Student: What chemical problem does this site on the DUF5666 domain-containing protein pose?

Tutor: It mixes acidic side chains with nonpolar patches, spread over a helix, strands and loops. A binder has to cover the nonpolar parts without stranding charged groups away from water.

Student: Here is the target: MIHPALYPALLLLCLAACSRVPTPASPADASAGLPPDQAALIALPHDIKAKVSDPGQQTDQFCAQFKKYDAFSDWRGTVKDLRISTIDGTADLEIDIGRSIRLEAIIPKTDPVYGSLRGLTLGAPITVTGRFTHANNDADCLYYFGPFGVRLSALASH

And this is the starting design, a 65-residue helical minibinder: MTKAELEAQFSRYRRMYLGLERQLREARARRDASPREIRKLERQAAAAYEIMMNYFFRLMDQFPD

Predicted structure:
């Protein structure tokens, strides 16, 4: 009587409690809903390191693909770091765009985007448009997880 | 990889590392060098060094003479 009814109810409670535990994220989940080019870039370092063991070949393959990245639109990220120079007010913004891949934007006070920095906090979700600077040729792609230099033309907070 | 291929890759990344270390020293000597520029050069030099040393240890392991 009591034991049979209690057993099913106890199992249901246990299953409900277990369903509250977050399911581990997969690489596909980390890329869900991103622009296709953003999703491709954040996967690229991971895919190369999984398939290629020779570090020079890893670098050659990453650099060959990275140099094709130029303009981007409506990429999604979070504010990883934001530092303002006490000398001239120049902002150094670091953005996590997924899977530990980072962008870095240096934004002088004269930049039209500068006003968009108002009220940004660490971890804030943002959408960015701009292009890669490619400032130091072969050296820019030695560090596959960034931060990669960009010039932003738009920044929107959520 | 052959001995010659490993030597070529070692030499390639040694040159890149030494060039980045020179740029780092020059940046540190400038009065207007930013901390951001220094951090970037440090990361790039460290990455080049790690690749160079991978080839060095493979040469020593596979061709010890």
């Amino acid at each position: 009587m009591i034991h049979p009814a209690l057993y099913p109810a106890l199992l249901l409670l246990c299953l409900a409690a277990c369903s509250r535990v977050p399911t581990p994220a997969s690489p596909a989940d980390a890329s869900a809903g991103l622009p296709p080019d953003q999703a491709a870039l954040i996967a690229l370092p991971h895919d190369i390191k999984a398939k290629v063991s020779d570090p020079g070949q890893q670098t050659d393959q990453f650099c060959a693909q990275f140099k094709k990245y130029d303009a981007f639109s409506d990429w999604r990220g979070t504010v990883k770091d934001l530092r303002i120079s006490t000398i001239d007010g120049t902002a150094d913004l670091e953005i996590d765009i997924g899977r530990s891949i980072r962008l870095e934007a240096i934004i002088p006070k004269t930049d039209p985007v500068y006003g968009s920095l108002r009220g940004l906090t660490l971890g804030a979700p943002i959408t960015v448009t701009g292009r890669f600077t490619h400032a130091n040729n072969d050296a820019d792609c030695l560090y596959y997880f960034g931060p990669f230099g960009v010039r932003l033309s738009a920044l929107a907070s959520h | 990889m052959t001995k010659a291929e490993l030597e070529a890759q070692f030499s390639r990344y040694r040159r890149m590392y030494l060039g980045l270390e020179r740029q780092l020293r020059e940046a540190r000597a400038r009065r207007d060098a930013s901390p951001r520029e220094i951090r970037k050069l440090e990361r790039q030099a460290a990455a080049a060094y790690e690749i160079m040393m991978n080839y060095f240890f493979r040469l020593m392991d596979q061709f010890p003479d």

How do we judge a replacement?

Tutor: We compare each variant with the reference, the best design so far. All structures and outcomes here are computed, and none is confirmed by experiment.

Student: What does Y55→R do, in the binder's second helix?

Tutor: It is predicted to impair binding. Tyrosine packs against the target's D54, P55 and G56 and hydrogen-bonds to D54. Arginine keeps only a hydrogen bond to the G56 backbone, while adding a salt bridge to target D60. New hydrogen bonds form elsewhere too, but apparently cannot make up for the ring's fit.

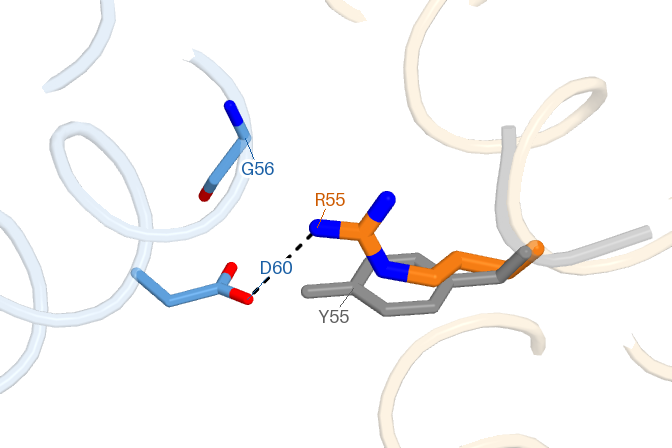
Y55→R near target G56 and D60, with the old binder laid onto the new pose, the old side chain gray, the new one orange and target residues blue. Only one of the repeated predictions is pictured each time, with dashes for its possible hydrogen bonds; only those that persist from model to model count as bonds in the text.

Student: And R36→P, near the start of that helix?

Tutor: Predicted binding is stronger, so this becomes the reference. Arginine lies against the target's D92, E104 and I106. Proline still touches D92 and I106 but leaves E104, which now forms a salt bridge with binder R43. Binder R39 also settles against target R83. Removing the long side chain may make room for that better pairing.

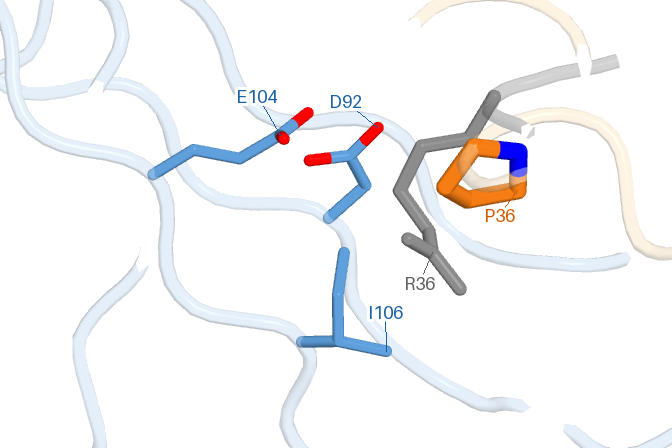
R36→P with target D92, E104 and I106.

Student: What about R58→F, toward the helix's other end?

Tutor: Predicted affinity falls sharply. Arginine forms a salt bridge with target D54, whereas phenylalanine merely grazes target P55, and binder N54 loses its hold on that proline. The ring offers the carboxylate no charge partner, which probably explains the loss.

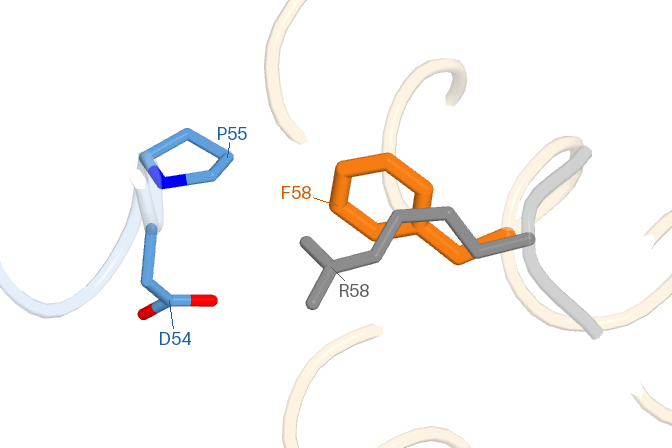
R58→F with target D54 and P55.

Student: How does A48→S fare, in the middle of the second helix?

Tutor: It is predicted to impair binding severely. Both side chains only brush target L142, so the direct contact explains little. Elsewhere, hydrogen bonds to target N136 appear, while binder R43 comes off target Y143 and binder Y55 off P55. The hydroxyl may disturb how the binder sits.

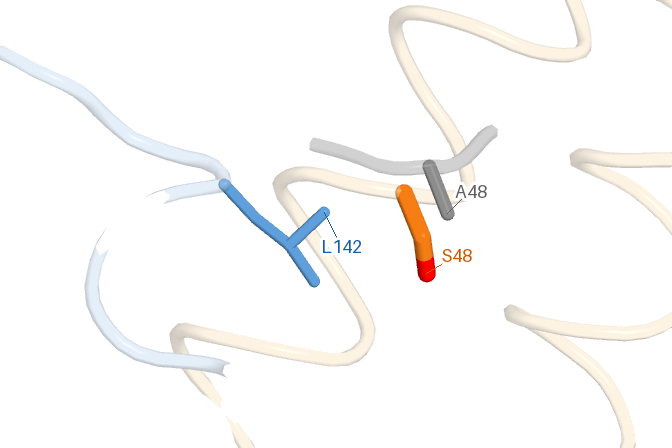
A48→S beside target L142.

Student: What happens with R43→E, in the same helix?

Tutor: Predicted binding is much weaker. Arginine pairs with target E104 and rests on Y143 and P147. Glutamate keeps contact with Y143 alone, and the links from binder K40 and Q44 to target D140 also break. A negative charge likely suits these acidic surroundings poorly.

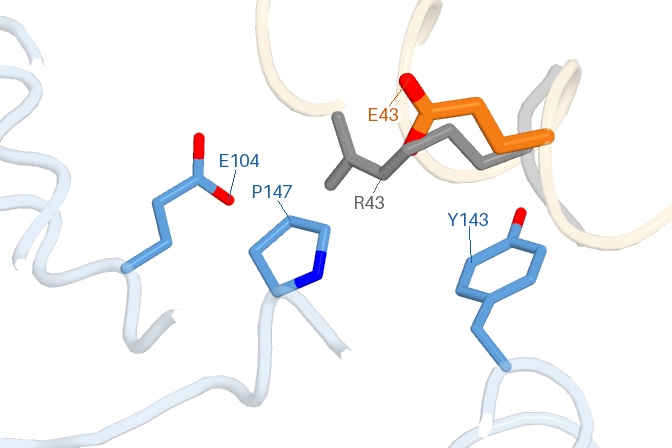
R43→E with target E104, Y143 and P147.

Student: And S34→D, in the loop between the binder's helices?

Tutor: Predicted affinity is essentially unchanged, so serine stays. Neither residue makes lasting contact with the target, which is presumably why the added charge is tolerated.

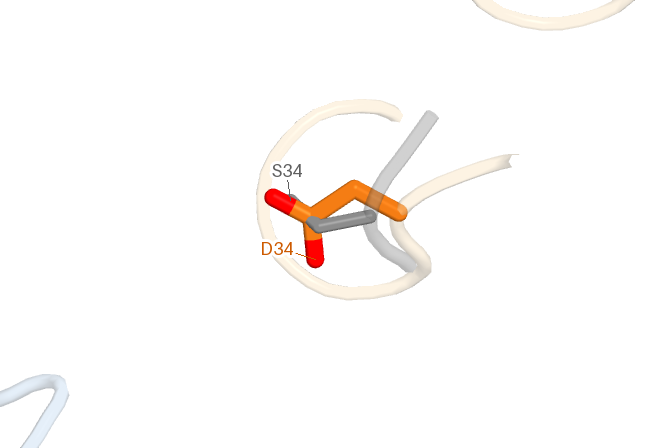
S34→D, with no target residue close enough to draw.

Student: Back at position 43, what does R43→Y do?

Tutor: Predicted affinity falls, though less than with glutamate. Tyrosine packs on target P147 but loses the E104 salt bridge and the Y143 contact. Together the variants suggest an order here: positive, then neutral, then negative.

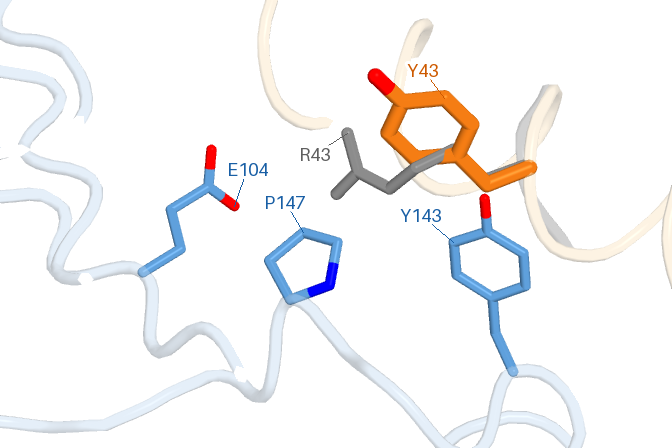
R43→Y with target E104, Y143 and P147.

Student: Next door, what about Q44→E?

Tutor: That is predicted to impair binding greatly. Glutamine nestles against target A139 and Y143 and hydrogen-bonds to D140. The variant has no reliable placement on the target, so its contacts are unknown. Plausibly, trading an amide that donates hydrogen bonds for a carboxylate brings repulsion from D140.

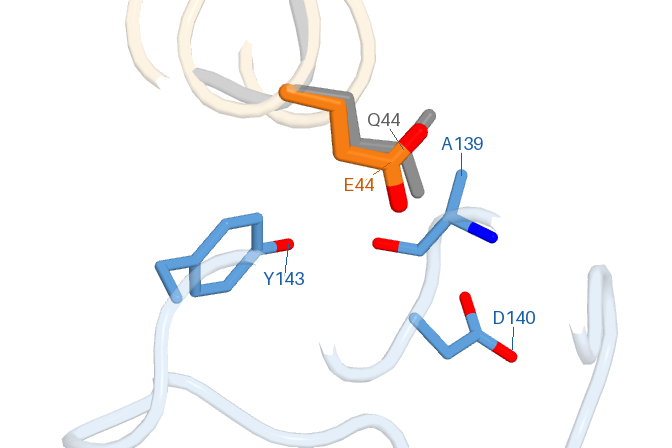
Q44→E laid onto the earlier design's pose, with target A139, D140 and Y143.

Student: One helical turn along, how does A47→S do?

Tutor: Predicted binding weakens a great deal. Serine touches target L142 just as alanine does, but binder M16 loses that leucine and binder Y55 loses target P55. A hydroxyl probably fits badly in this nonpolar contact, where it would give up water for little return.

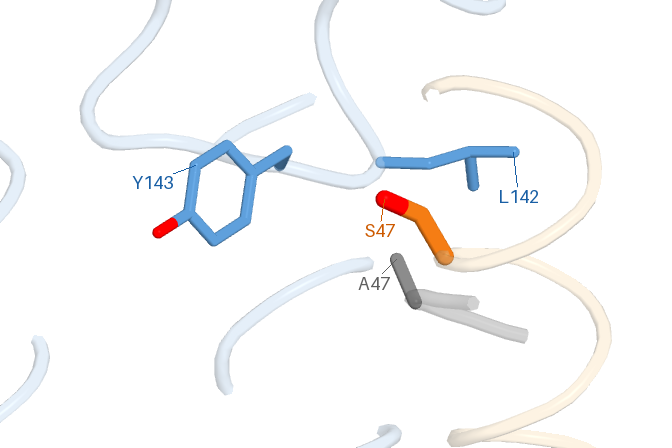
A47→S with target L142 and Y143.

Student: And A47→V?

Tutor: Predicted binding holds about level, and alanine stays. Valine packs on target L142 and reaches Y143, while binder R43 loses Y143 and binder R39 stops packing on target R83. Given the serine result, nonpolar character seems to matter more here than a little extra bulk.

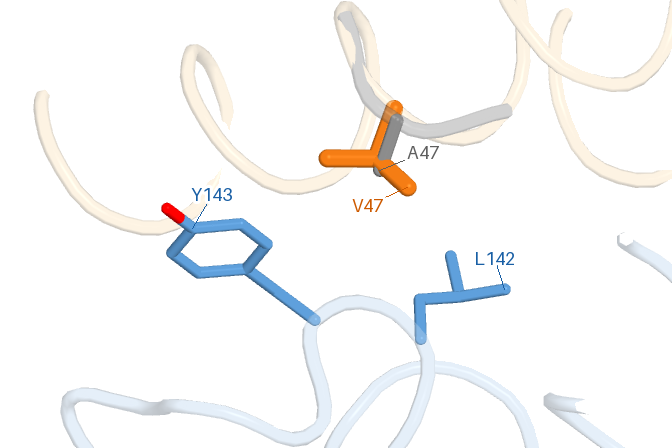
A47→V with target L142 and Y143.

Student: What if the reference's new proline is replaced, P36→H?

Tutor: Predicted affinity hardly moves, so proline remains. Histidine keeps the contact with target I106 and drops the one with D92. The earlier gain therefore may owe more to removing arginine than to anything unique about proline.

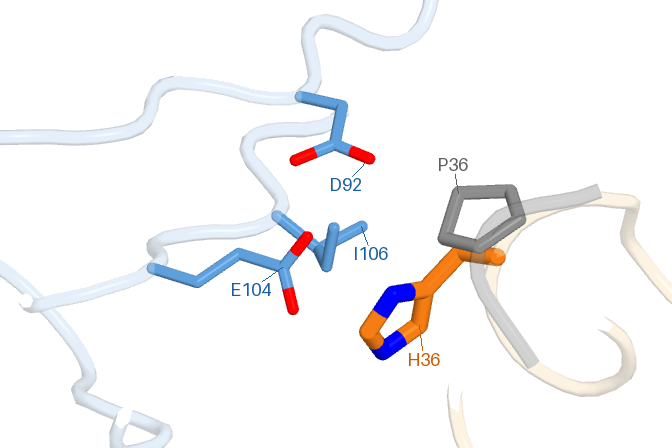
P36→H with target D92, E104 and I106.

Student: In the binder's first helix, what does R22→A do?

Tutor: It leaves predicted binding about the same and is not carried forward. Neither side chain engages the target consistently, so this charge appears dispensable for the interface.

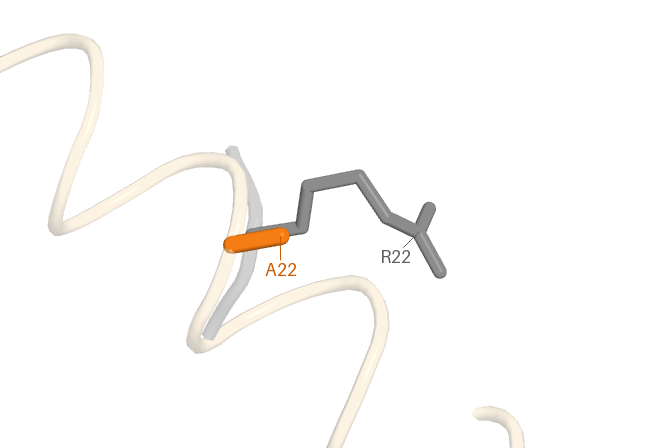
R22→A, with no target residue near enough to show.

Student: How about A48→R, in the second helix?

Tutor: Predicted affinity drops steeply. Alanine sits just within reach of target L142, and with arginine the complex has no dependable pose from which to read contacts. Crowding is possible, but the small serine also fares badly, so the position may need to be both small and nonpolar.

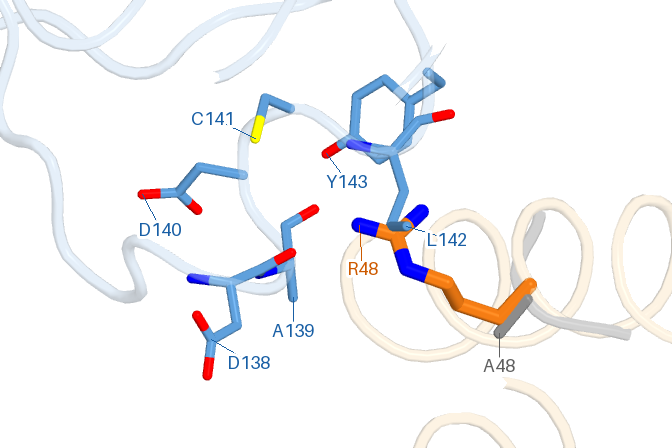
A48→R laid onto the earlier design's pose, with target D138, A139, D140, C141, L142 and Y143.

Student: And L20→I, in the first helix?

Tutor: Predicted binding is much as before, and leucine stays. Both isomers lightly touch target A139 and L142, a contact perhaps too loose for their branching to matter.

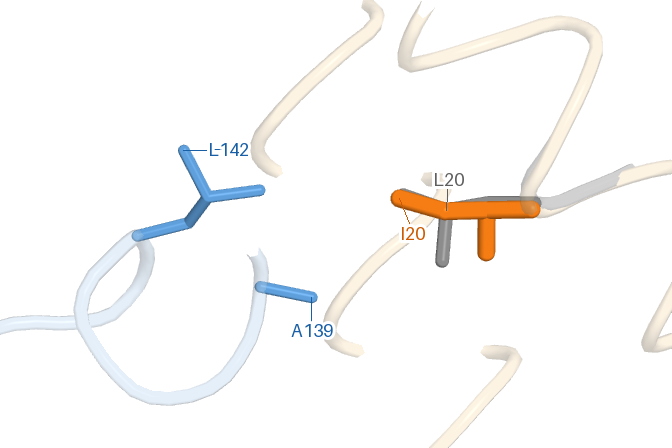
L20→I with target A139 and L142.

Student: What does N54→S do, in the second helix?

Tutor: Predicted binding is weaker. Asparagine packs on target P55, which the shorter serine scarcely reaches, and neighboring binder Y55 loses that proline too. The polar asparagine seems to contribute through its size and shape.

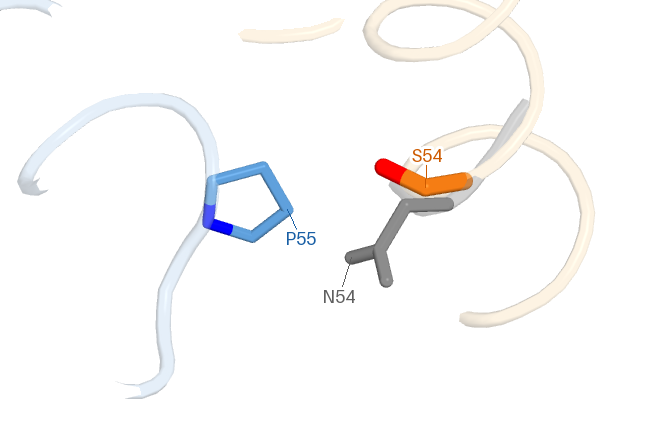
N54→S beside target P55.

Student: And Y13→F, in the first helix?

Tutor: It is predicted to improve binding and becomes the reference. Tyrosine packs on target G56. Phenylalanine keeps that contact and adds T59, and binder Y55 also packs against G56. Without the hydroxyl, the ring can probably lie closer to the target's helix.

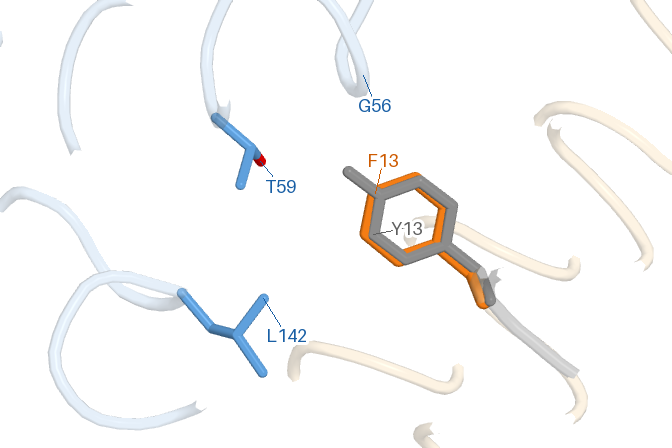
Y13→F with target G56, T59 and L142.

Student: Which design comes out best overall?

Tutor: The one carrying R36→P and Y13→F. Its predicted binding is much stronger than the starting design's, and its interface is modelled with confidence. Its sequence is: MTKAELEAQFSRFRRMYLGLERQLREARARRDASPPEIRKLERQAAAAYEIMMNYFFRLMDQFPD

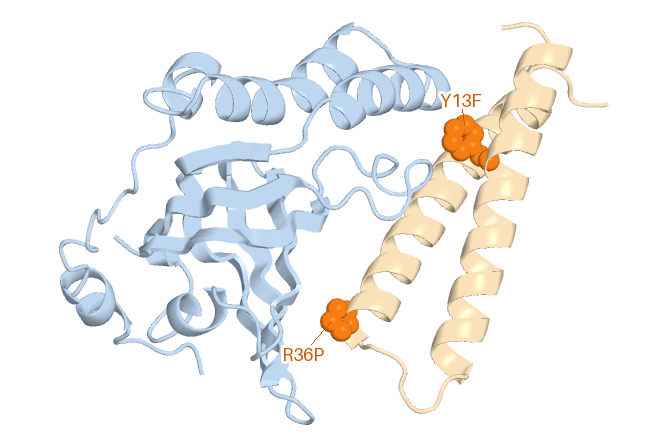
The whole final complex, with the target pale blue, the binder pale orange and side chains that differ from the start as orange spheres.

Student: So what does this target want from a binder?

Tutor: Around the target's P55, G56 and T59, the predictions favor close packing: phenylalanine at binder position 13, tyrosine at 55, and asparagine rather than serine at 54. Near target L142, they favor small nonpolar residues, alanine or valine at binder 47 and alanine at 48.

The target's acids call for specific partners: binder R58 for D54, R43 for E104, and Q44 as a hydrogen-bond partner for D140. Binder R12 and R39 pair with target D60 and D92, and binder M16 and I51 pack on L142 and P55, though no variant tests those positions. Binder 36 does better with proline or histidine than with arginine, while 20, 22 and 34 tolerate the replacements tried.

The predictions disfavor negative charge at binder 43 or 44, serine at 47 or 48, and aromatic rings in place of R43 or R58. Positive charge also has to be placed with care: even against this acidic site, arginine at binder 48 or 55 weakens predicted binding.